Client: How does a nanobody grip a site where a small hydrophobic patch lies among arginines, lysines and polar groups? My target is a bacterial HNH endonuclease: MSNSWNIPLWLELEVRQRDKRCVYCGIEFTSSRISKKTAPSWEHIINDAKIITRENIALCCCSCNASKGQKELSVWLESKYCQEKNINKDTVSLIIKQALENK

The starting nanobody, numbered sequentially rather than by an antibody scheme, is: DVQLVESGGGLVQAGGSLRLSCAASGFTDVSKEYYWGRQAPGKGREWVSGIEVPTGLTAYASSVKGRFTISRDNAKNTLYLQMNNLKPEDTALYYCARRRLRTGDRLNYIYWGQGTQVTVSS

In silico complex, binder last:
Amino acid sequence: MSNSWNIPLWLELEVRQRDKRCVYCGIEFTSSRISKKTAPSWEHIINDAKIITRENIALCCCSCNASKGQKELSVWLESKYCQEKNINKDTVSLIIKQALENK
Amino acid sequence: DVQLVESGGGLVQAGGSLRLSCAASGFTDVSKEYYWGRQAPGKGREWVSGIEVPTGLTAYASSVKGRFTISRDNAKNTLYLQMNNLKPEDTALYYCARRRLRTGDRLNYIYWGQGTQVTVSS
């Protein structure tokens, strides 16, 4: 496994059914033809390309993806971006809460 | 308006079991994520477990995994937490919660219940 976008089809289908909204900010996804801001974007919760699991692969909006970049999750959650959007350990989706437990 | 009412707390000896219930009312929409949280004396509130509907995805804090089980009865709109092999450190006020998902300009928010006390004696 060599790159962060090598997500097998079974996992892609599972994650798209699970994550109908951004796992961080909760905004409902739309087609990128409608708005790039609310389009889904692939997210490695732990930024490690070798971790291709249902627990580490998620969908977030392009805005959250760009803001988080390669930052560690716990560090990013303290950023001004997250403060302004009320993104924190309490408000994030269940998969993110679980990831925060599995350091 | 939205109400979350917990019950089933009490005093139990270490190693024992309790089942908590949370009745939800005032909801007219399909909620996707429900949680249990707890707050021990002198400490901050922490999440305990969560369940996503309709997928059935469940997750647990590491301190309770293998001992606690979250479930939901959709027909009764009731959330449960089965707590087995209880330890003194599980002593806390237990809250159920529901995540309000973002719509339009509104930010994410968590609705919390009043709480039910669980006390585990050694």
């Amino acid at each position: 496994m060599s790159n962060s976008w090598n997500i097998p089809l079974w996992l892609e289908l599972e994650v798209r059914q699970r994550d109908k909204r951004c796992v961080y900010c909760g905004i409902e996804f739309t087609s990128s033809r409608i708005s790039k801001k609310t389009a889904p974007s692939w997210e490695h919760i732990i930024n490690d390309a070798k971790i291709i699991t249902r627990e580490n692969i998620a969908l977030c909006c392009c805005s959250c993806n760009a803001s988080k970049g390669q930052k560690e999750l716990s560090v990013w959650l303290e950023s001004k971006y997250c403060q302004e959007k009320n993104i924190n350990k309490d408000t994030v989706s269940l998969i993110i809460k679980q990831a925060l437990e599995n350091k | 308006d939205v109400q979350l009412v917990e019950s089933g707390g009490g005093l139990v000896q270490a190693g024992g079991s309790l089942r908590l219930s949370c009745a939800a009312s005032g909801f007219t929409d399909v909620s996707k994520e429900y949680y249990w949280g707890r707050q021990a004396p002198g400490k901050g509130r922490e999440w305990v477990s969560g369940i996503e509907v309709p997928t059935g995805l469940t997750a647990y804090a590491s301190s309770v995994k293998g001992r606690f089980t979250i479930s939901r009865d959709n027909a009764k709109n009731t959330l449960y937490l089965q707590m087995n092999n209880l330890k003194p450190e599980d002593t806390a006020l237990y809250y159920c919660a529901r995540r309000r998902l973002r719509t339009g300009d509104r930010l994410n928010y968590i609705y919390w219940g009043q709480g039910t006390q669980v006390t585990v004696s050694s």

Consultant: It has to cover nonpolar surface while accommodating the charges nearby. Every structure and outcome here is computed, not measured. Each round makes replacements in the incumbent, the best binder so far, and only improvements carry forward. I label target residues as such; the rest are the binder's.

Client: Say what R102K does to the interaction.

Consultant: Nothing notable is predicted. In CDR3, lysine gives up arginine's contact with target I27, while neighbouring L101 picks up target G26.

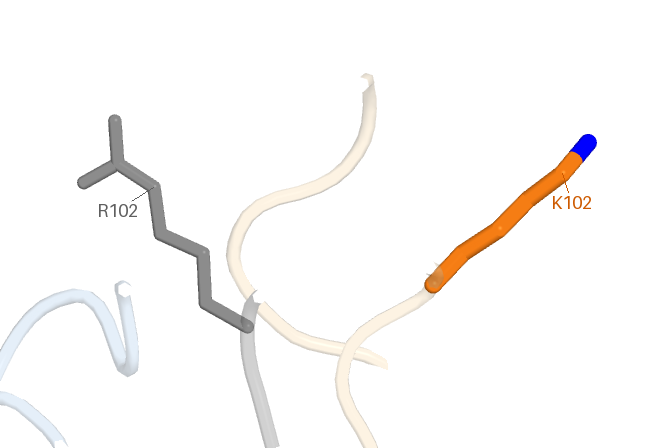
R102K, with the old binder overlaid on the new pose, has the old side chain gray and the new orange, with no target residue (blue in close-ups) near enough to draw. Each close-up shows one of several predicted models, with close polar atoms joined by dashes; the description keeps to bonds found in a majority of the models.

Client: Assume E52W and R99H are introduced. Is binding predicted to drop?

Consultant: No, it's predicted to stay level. W52 in CDR2 reaches target R18, and H99 in CDR3 hydrogen-bonds to the target backbone at V92 as well as T91. L57 and A59 lose target L94, perhaps cancelling those gains.

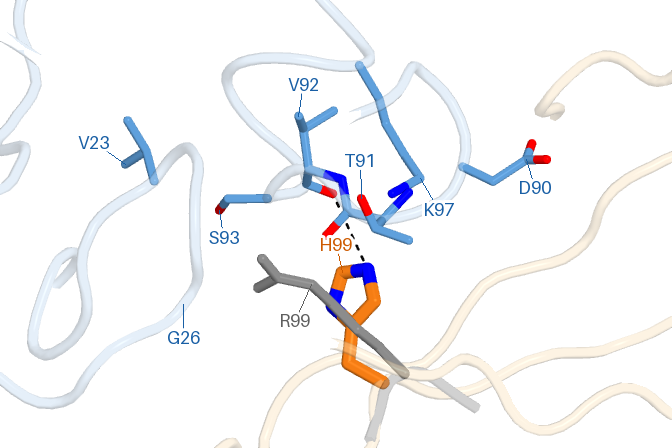
R99H is shown beside target T91, V92 and S93.

Client: Will I51L with A59S let the binder engage more strongly?

Consultant: No, less strongly, by prediction. In CDR2, position 51 only grazes target L94 either way. Serine trades alanine's packing against target L94 and Q98 for a hydrogen bond to the latter, plausibly a poor exchange beside a leucine.

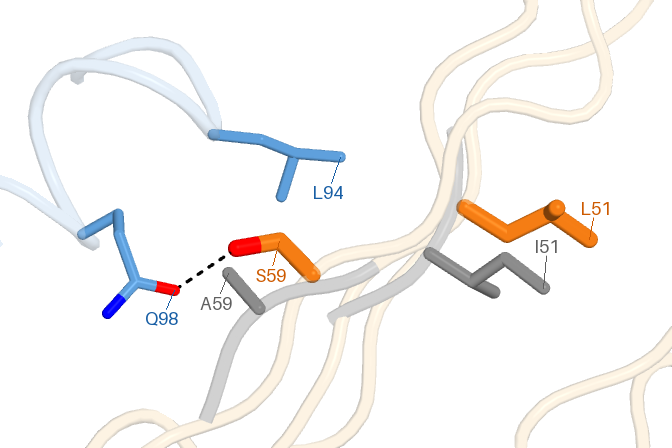
A59S and I51L appear with target L94 and Q98.

Client: Would you expect E33L with L107Y to loosen the hold?

Consultant: Yes, the predicted hold loosens greatly. Originally E33 in CDR1 meets target S93, and L107 in CDR3 meets target K85 and N86. The variant cannot be placed reliably, so contacts don't reveal the cause.

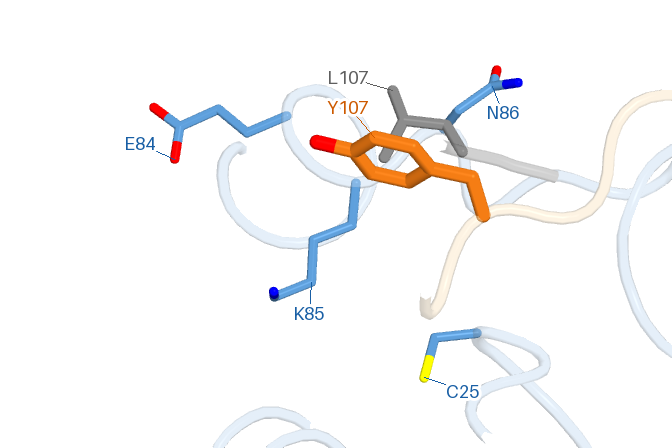
L107Y is overlaid on the earlier pose near target K85 and N86.

Client: If we introduce I51T and R99F, should we expect improvement?

Consultant: No, expect a decline. Position 51 stays marginal. F99 lies against target R21 and T91, but its ring cannot supply arginine's hydrogen bond to the target backbone, which may contribute.

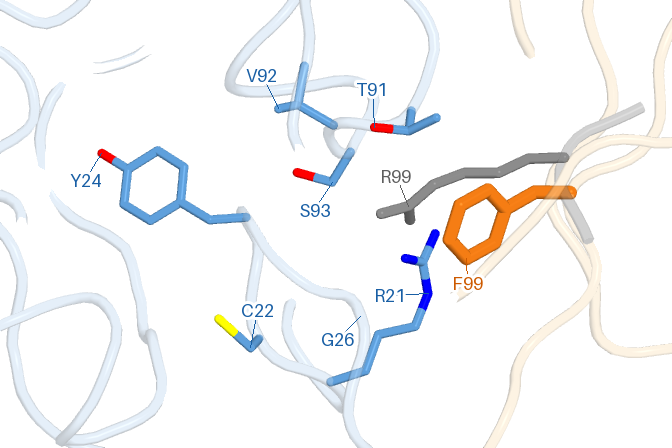
R99F is shown with target R21 and T91.

Client: Would T55S, L57F and L101P help or hurt?

Consultant: They're predicted to help, and all three enter the incumbent. In CDR2, L57 touches only target L94, whereas F57 spans target R18, L94 and I95. S55 stays peripheral, and P101 keeps leucine's contact with target R21. Framework R45 also gains a salt bridge to target D90. The ring's broader coverage is a plausible cause, though it isn't isolated.

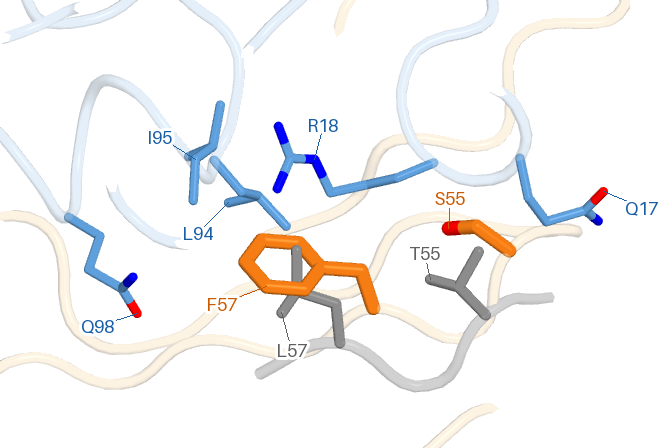
L57F and T55S appear with target R18, L94 and I95.

Client: Say what F57R, N108Y and I110F do to the interaction.

Consultant: They loosen it sharply in the prediction, leaving no trustworthy pose. They put charge where F57 covers the hydrophobic patch, and rings where CDR3's N108 and I110 fit against target N86, D90 and T91. Any could be responsible.

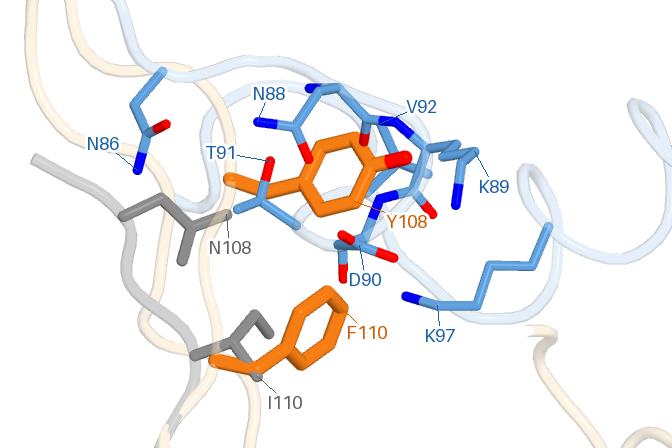
N108Y and I110F are overlaid on the earlier pose near target N86, D90 and T91.

Client: Assume N108T is introduced. Is binding predicted to drop?

Consultant: No, it's predicted to hold steady. Threonine preserves the backbone hydrogen bond to target N86 and the packing against target T91, suggesting that another small polar residue serves here.

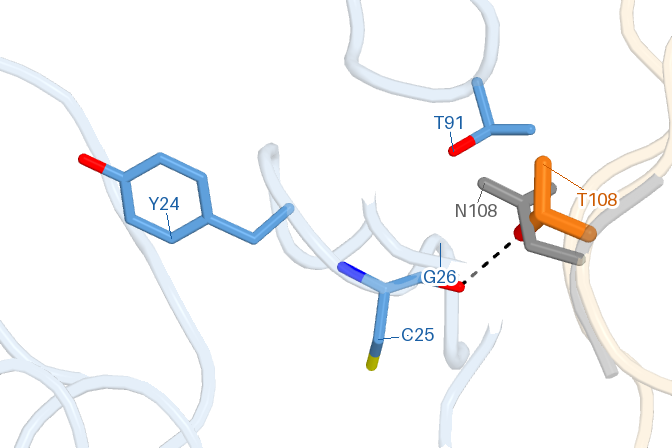
N108T is shown with target C25 and T91.

Client: Will E33I with R102P make the binder engage more strongly?

Consultant: Yes, more strongly as modelled, and both are kept. The incumbent's E33 has no stable partner, while isoleucine reaches target S93 and L94, plausibly extending the nonpolar cover. P102 still meets target G26 and I27, without arginine's positive charge near target K85.

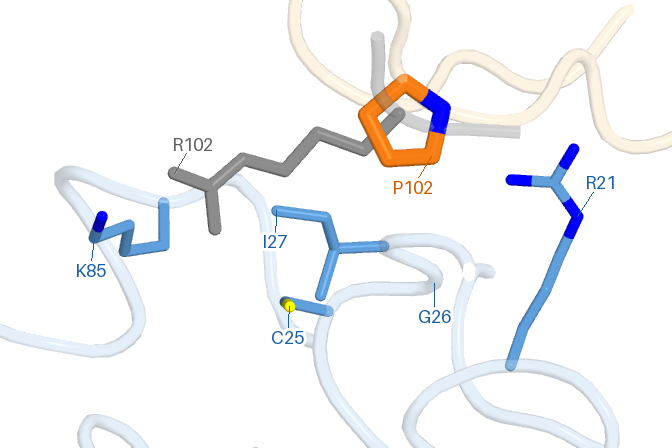
R102P appears with target G26, I27 and K85.

Client: Would you expect F57Y with I110K to loosen the hold?

Consultant: Yes, a large loss is predicted. Tyrosine retains phenylalanine's partners, but lysine abandons isoleucine's packing against target D90 and T91. That points toward I110K, although the added hydroxyl at 57 could also cost something.

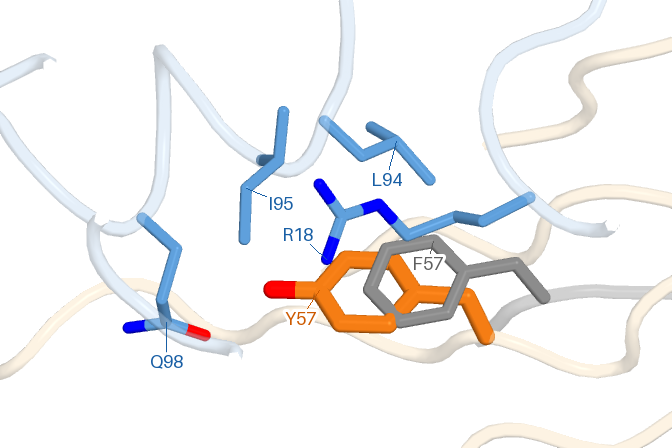
F57Y is shown with target R18, L94 and I95.

Client: If we introduce S55V, F57E and N108W, should the binder improve?

Consultant: No, expect a steep decline. The binder adopts a different pose, with E57 at target L9, W108 away from target N86 and T91, and V55 without a steady partner. Charge at 57 or bulk at 108 may disfavor the original fit.

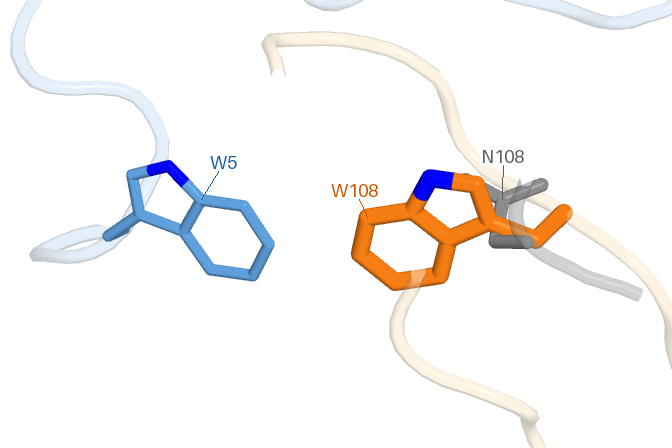
N108W appears near target W5, with the old binder overlaid on the new pose.

Client: Would R99N help or hurt?

Consultant: Help, the prediction says, so it joins the incumbent. Arginine hydrogen-bonds to the backbone of target T91 but sits near positively charged target R21. Asparagine makes no lasting contact, and N108 takes up bonding to that backbone. Relieved repulsion may contribute, but histidine and phenylalanine bring no gain in their paired rounds, so small size may matter too.

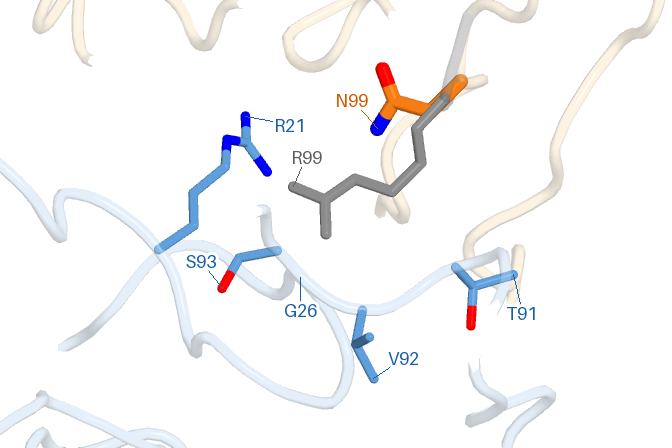
R99N is shown with target R21 and T91.

Client: Say what I33L and L107P do to the interaction.

Consultant: They tighten the predicted interaction, and both carry forward. I33 by now only skims the target, whereas L33 rests against target L94. P107 keeps target N86 but lets go of target K85. Since leucine is acceptable at 33 here, L107Y becomes the likelier culprit in its earlier pairing with E33L, though the background differs.

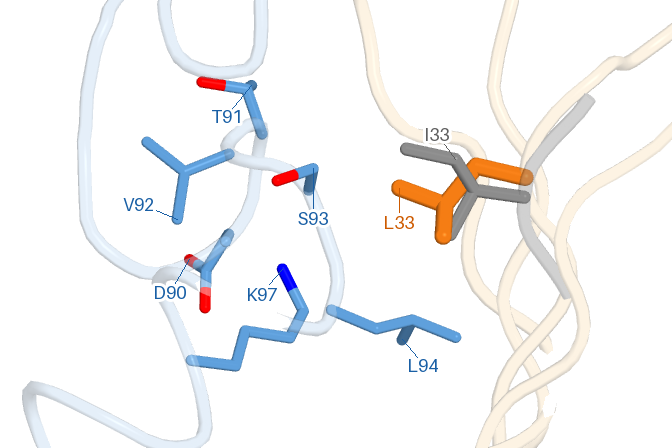
I33L appears with target S93 and L94.

Client: Assume G50R and P101S are introduced. Is binding predicted to drop?

Consultant: Yes, it's predicted to drop severely, with no dependable pose. G50 in CDR2 only brushes target L94, as P101 does target R21. Arginine might crowd the hydrophobic patch, or serine might relax CDR3; contacts can't decide.

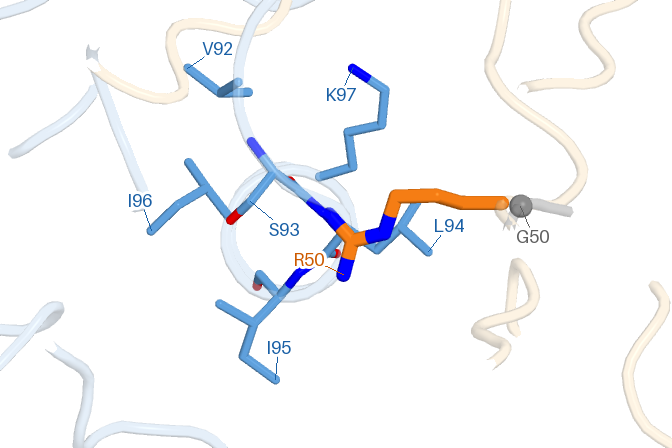
G50R is overlaid on the earlier pose near target L94.

Client: Will P102R let the binder engage more strongly?

Consultant: No, about as strongly, by prediction. Arginine retains target G26 and I27 and adds a backbone hydrogen bond to target R21, but restores the charge near target K85. This reversal hints that E33I matters more in the earlier joint gain.

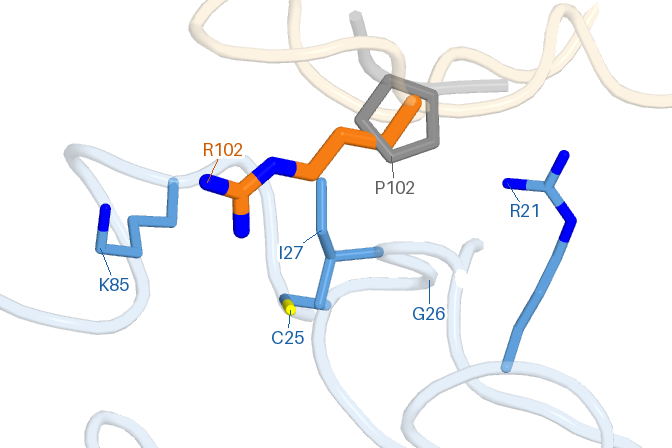
P102R is shown with target R21, I27 and K85.

Client: Would you expect S55T to loosen the hold?

Consultant: No, the modelled hold is essentially unchanged. Threonine loses serine's close contact with target R18, so that contact appears dispensable.

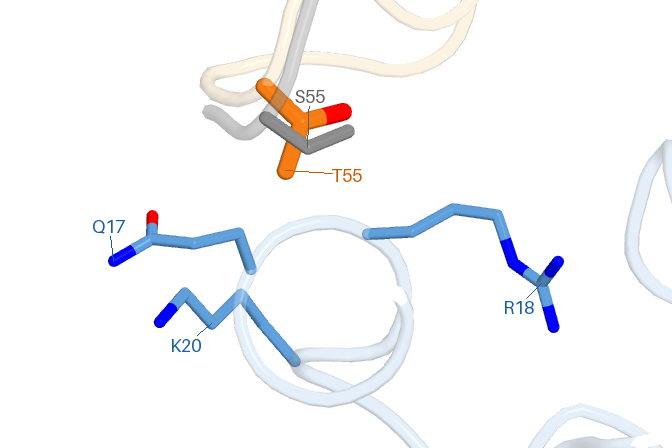
S55T appears with target Q17, R18 and K20.

Client: If we introduce Y35F and E52H, should we expect improvement?

Consultant: No, expect a major decline, and no credible placement. In CDR1, Y35 hydrogen-bonds to the backbone of target D90, and E52 does likewise at target L94. Removing the hydroxyl and carboxylate may break these links, but their shares are unresolved.

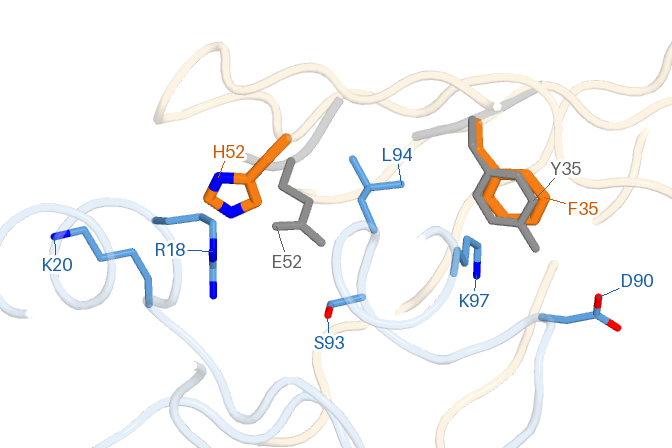
E52H and Y35F are overlaid on the earlier pose near target D90, L94 and K97.

Client: Would I51L with S55G help or hurt?

Consultant: Neither, really, as computed. Glycine loses target R18, and L51 stays at the fringe of target L94. Tolerance of I51L here casts suspicion on A59S in the earlier decline.

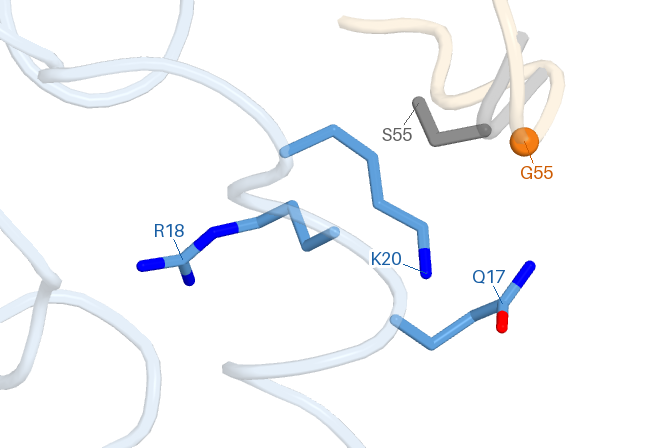
S55G is shown with target Q17, R18 and K20.

Client: Say what K32T and I110A do to the interaction.

Consultant: Nothing notable; it's predicted to hold. T32 in CDR1 still touches target R21, without lysine's like charge, while A110 keeps target D90 but loses target T91. The effects could be small or could offset each other.

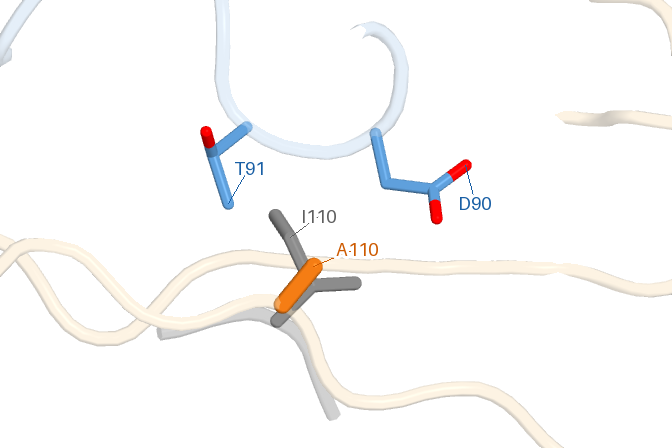
I110A appears with target D90 and T91.

Client: Which design comes out best?

Consultant: The incumbent carrying E33L, T55S, L57F, R99N, L101P, R102P and L107P. It is predicted to be far better than the start, with a confidently modelled interface: DVQLVESGGGLVQAGGSLRLSCAASGFTDVSKLYYWGRQAPGKGREWVSGIEVPSGFTAYASSVKGRFTISRDNAKNTLYLQMNNLKPEDTALYYCARNRPPTGDRPNYIYWGQGTQVTVSS

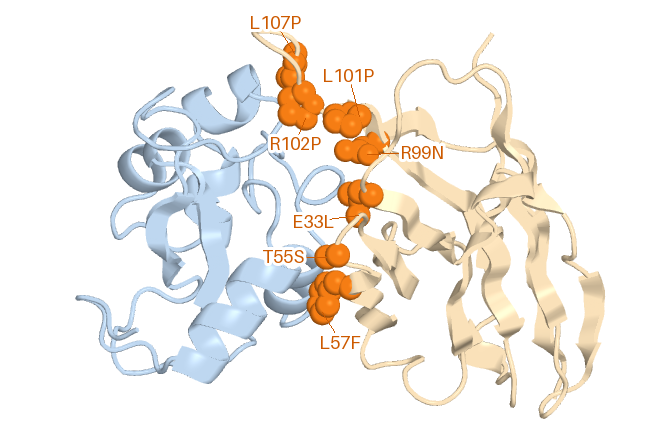
The whole final complex shows the target in pale blue, the binder in pale orange and side chains that differ from the start as orange spheres.

Client: So what does this target want from a binder?

Consultant: The predictions favor nonpolar cover around target L94: leucine at 33, phenylalanine at 57 and alanine at 59, alongside framework W47. They favor keeping Y35 and E52 for hydrogen bonds to the target backbone, although tryptophan at 52 is tolerated in one pairing. In CDR3, they favor asparagine at 99, a small polar residue at 108 and an aliphatic one at 110. Positions 55 and 102 are forgiving.

The warnings come from combined replacements, so they are less certain. The predictions disfavor charge at 57 or 110, arginine at 50, serine at 59, and large aromatic side chains at 107, 108 or 110.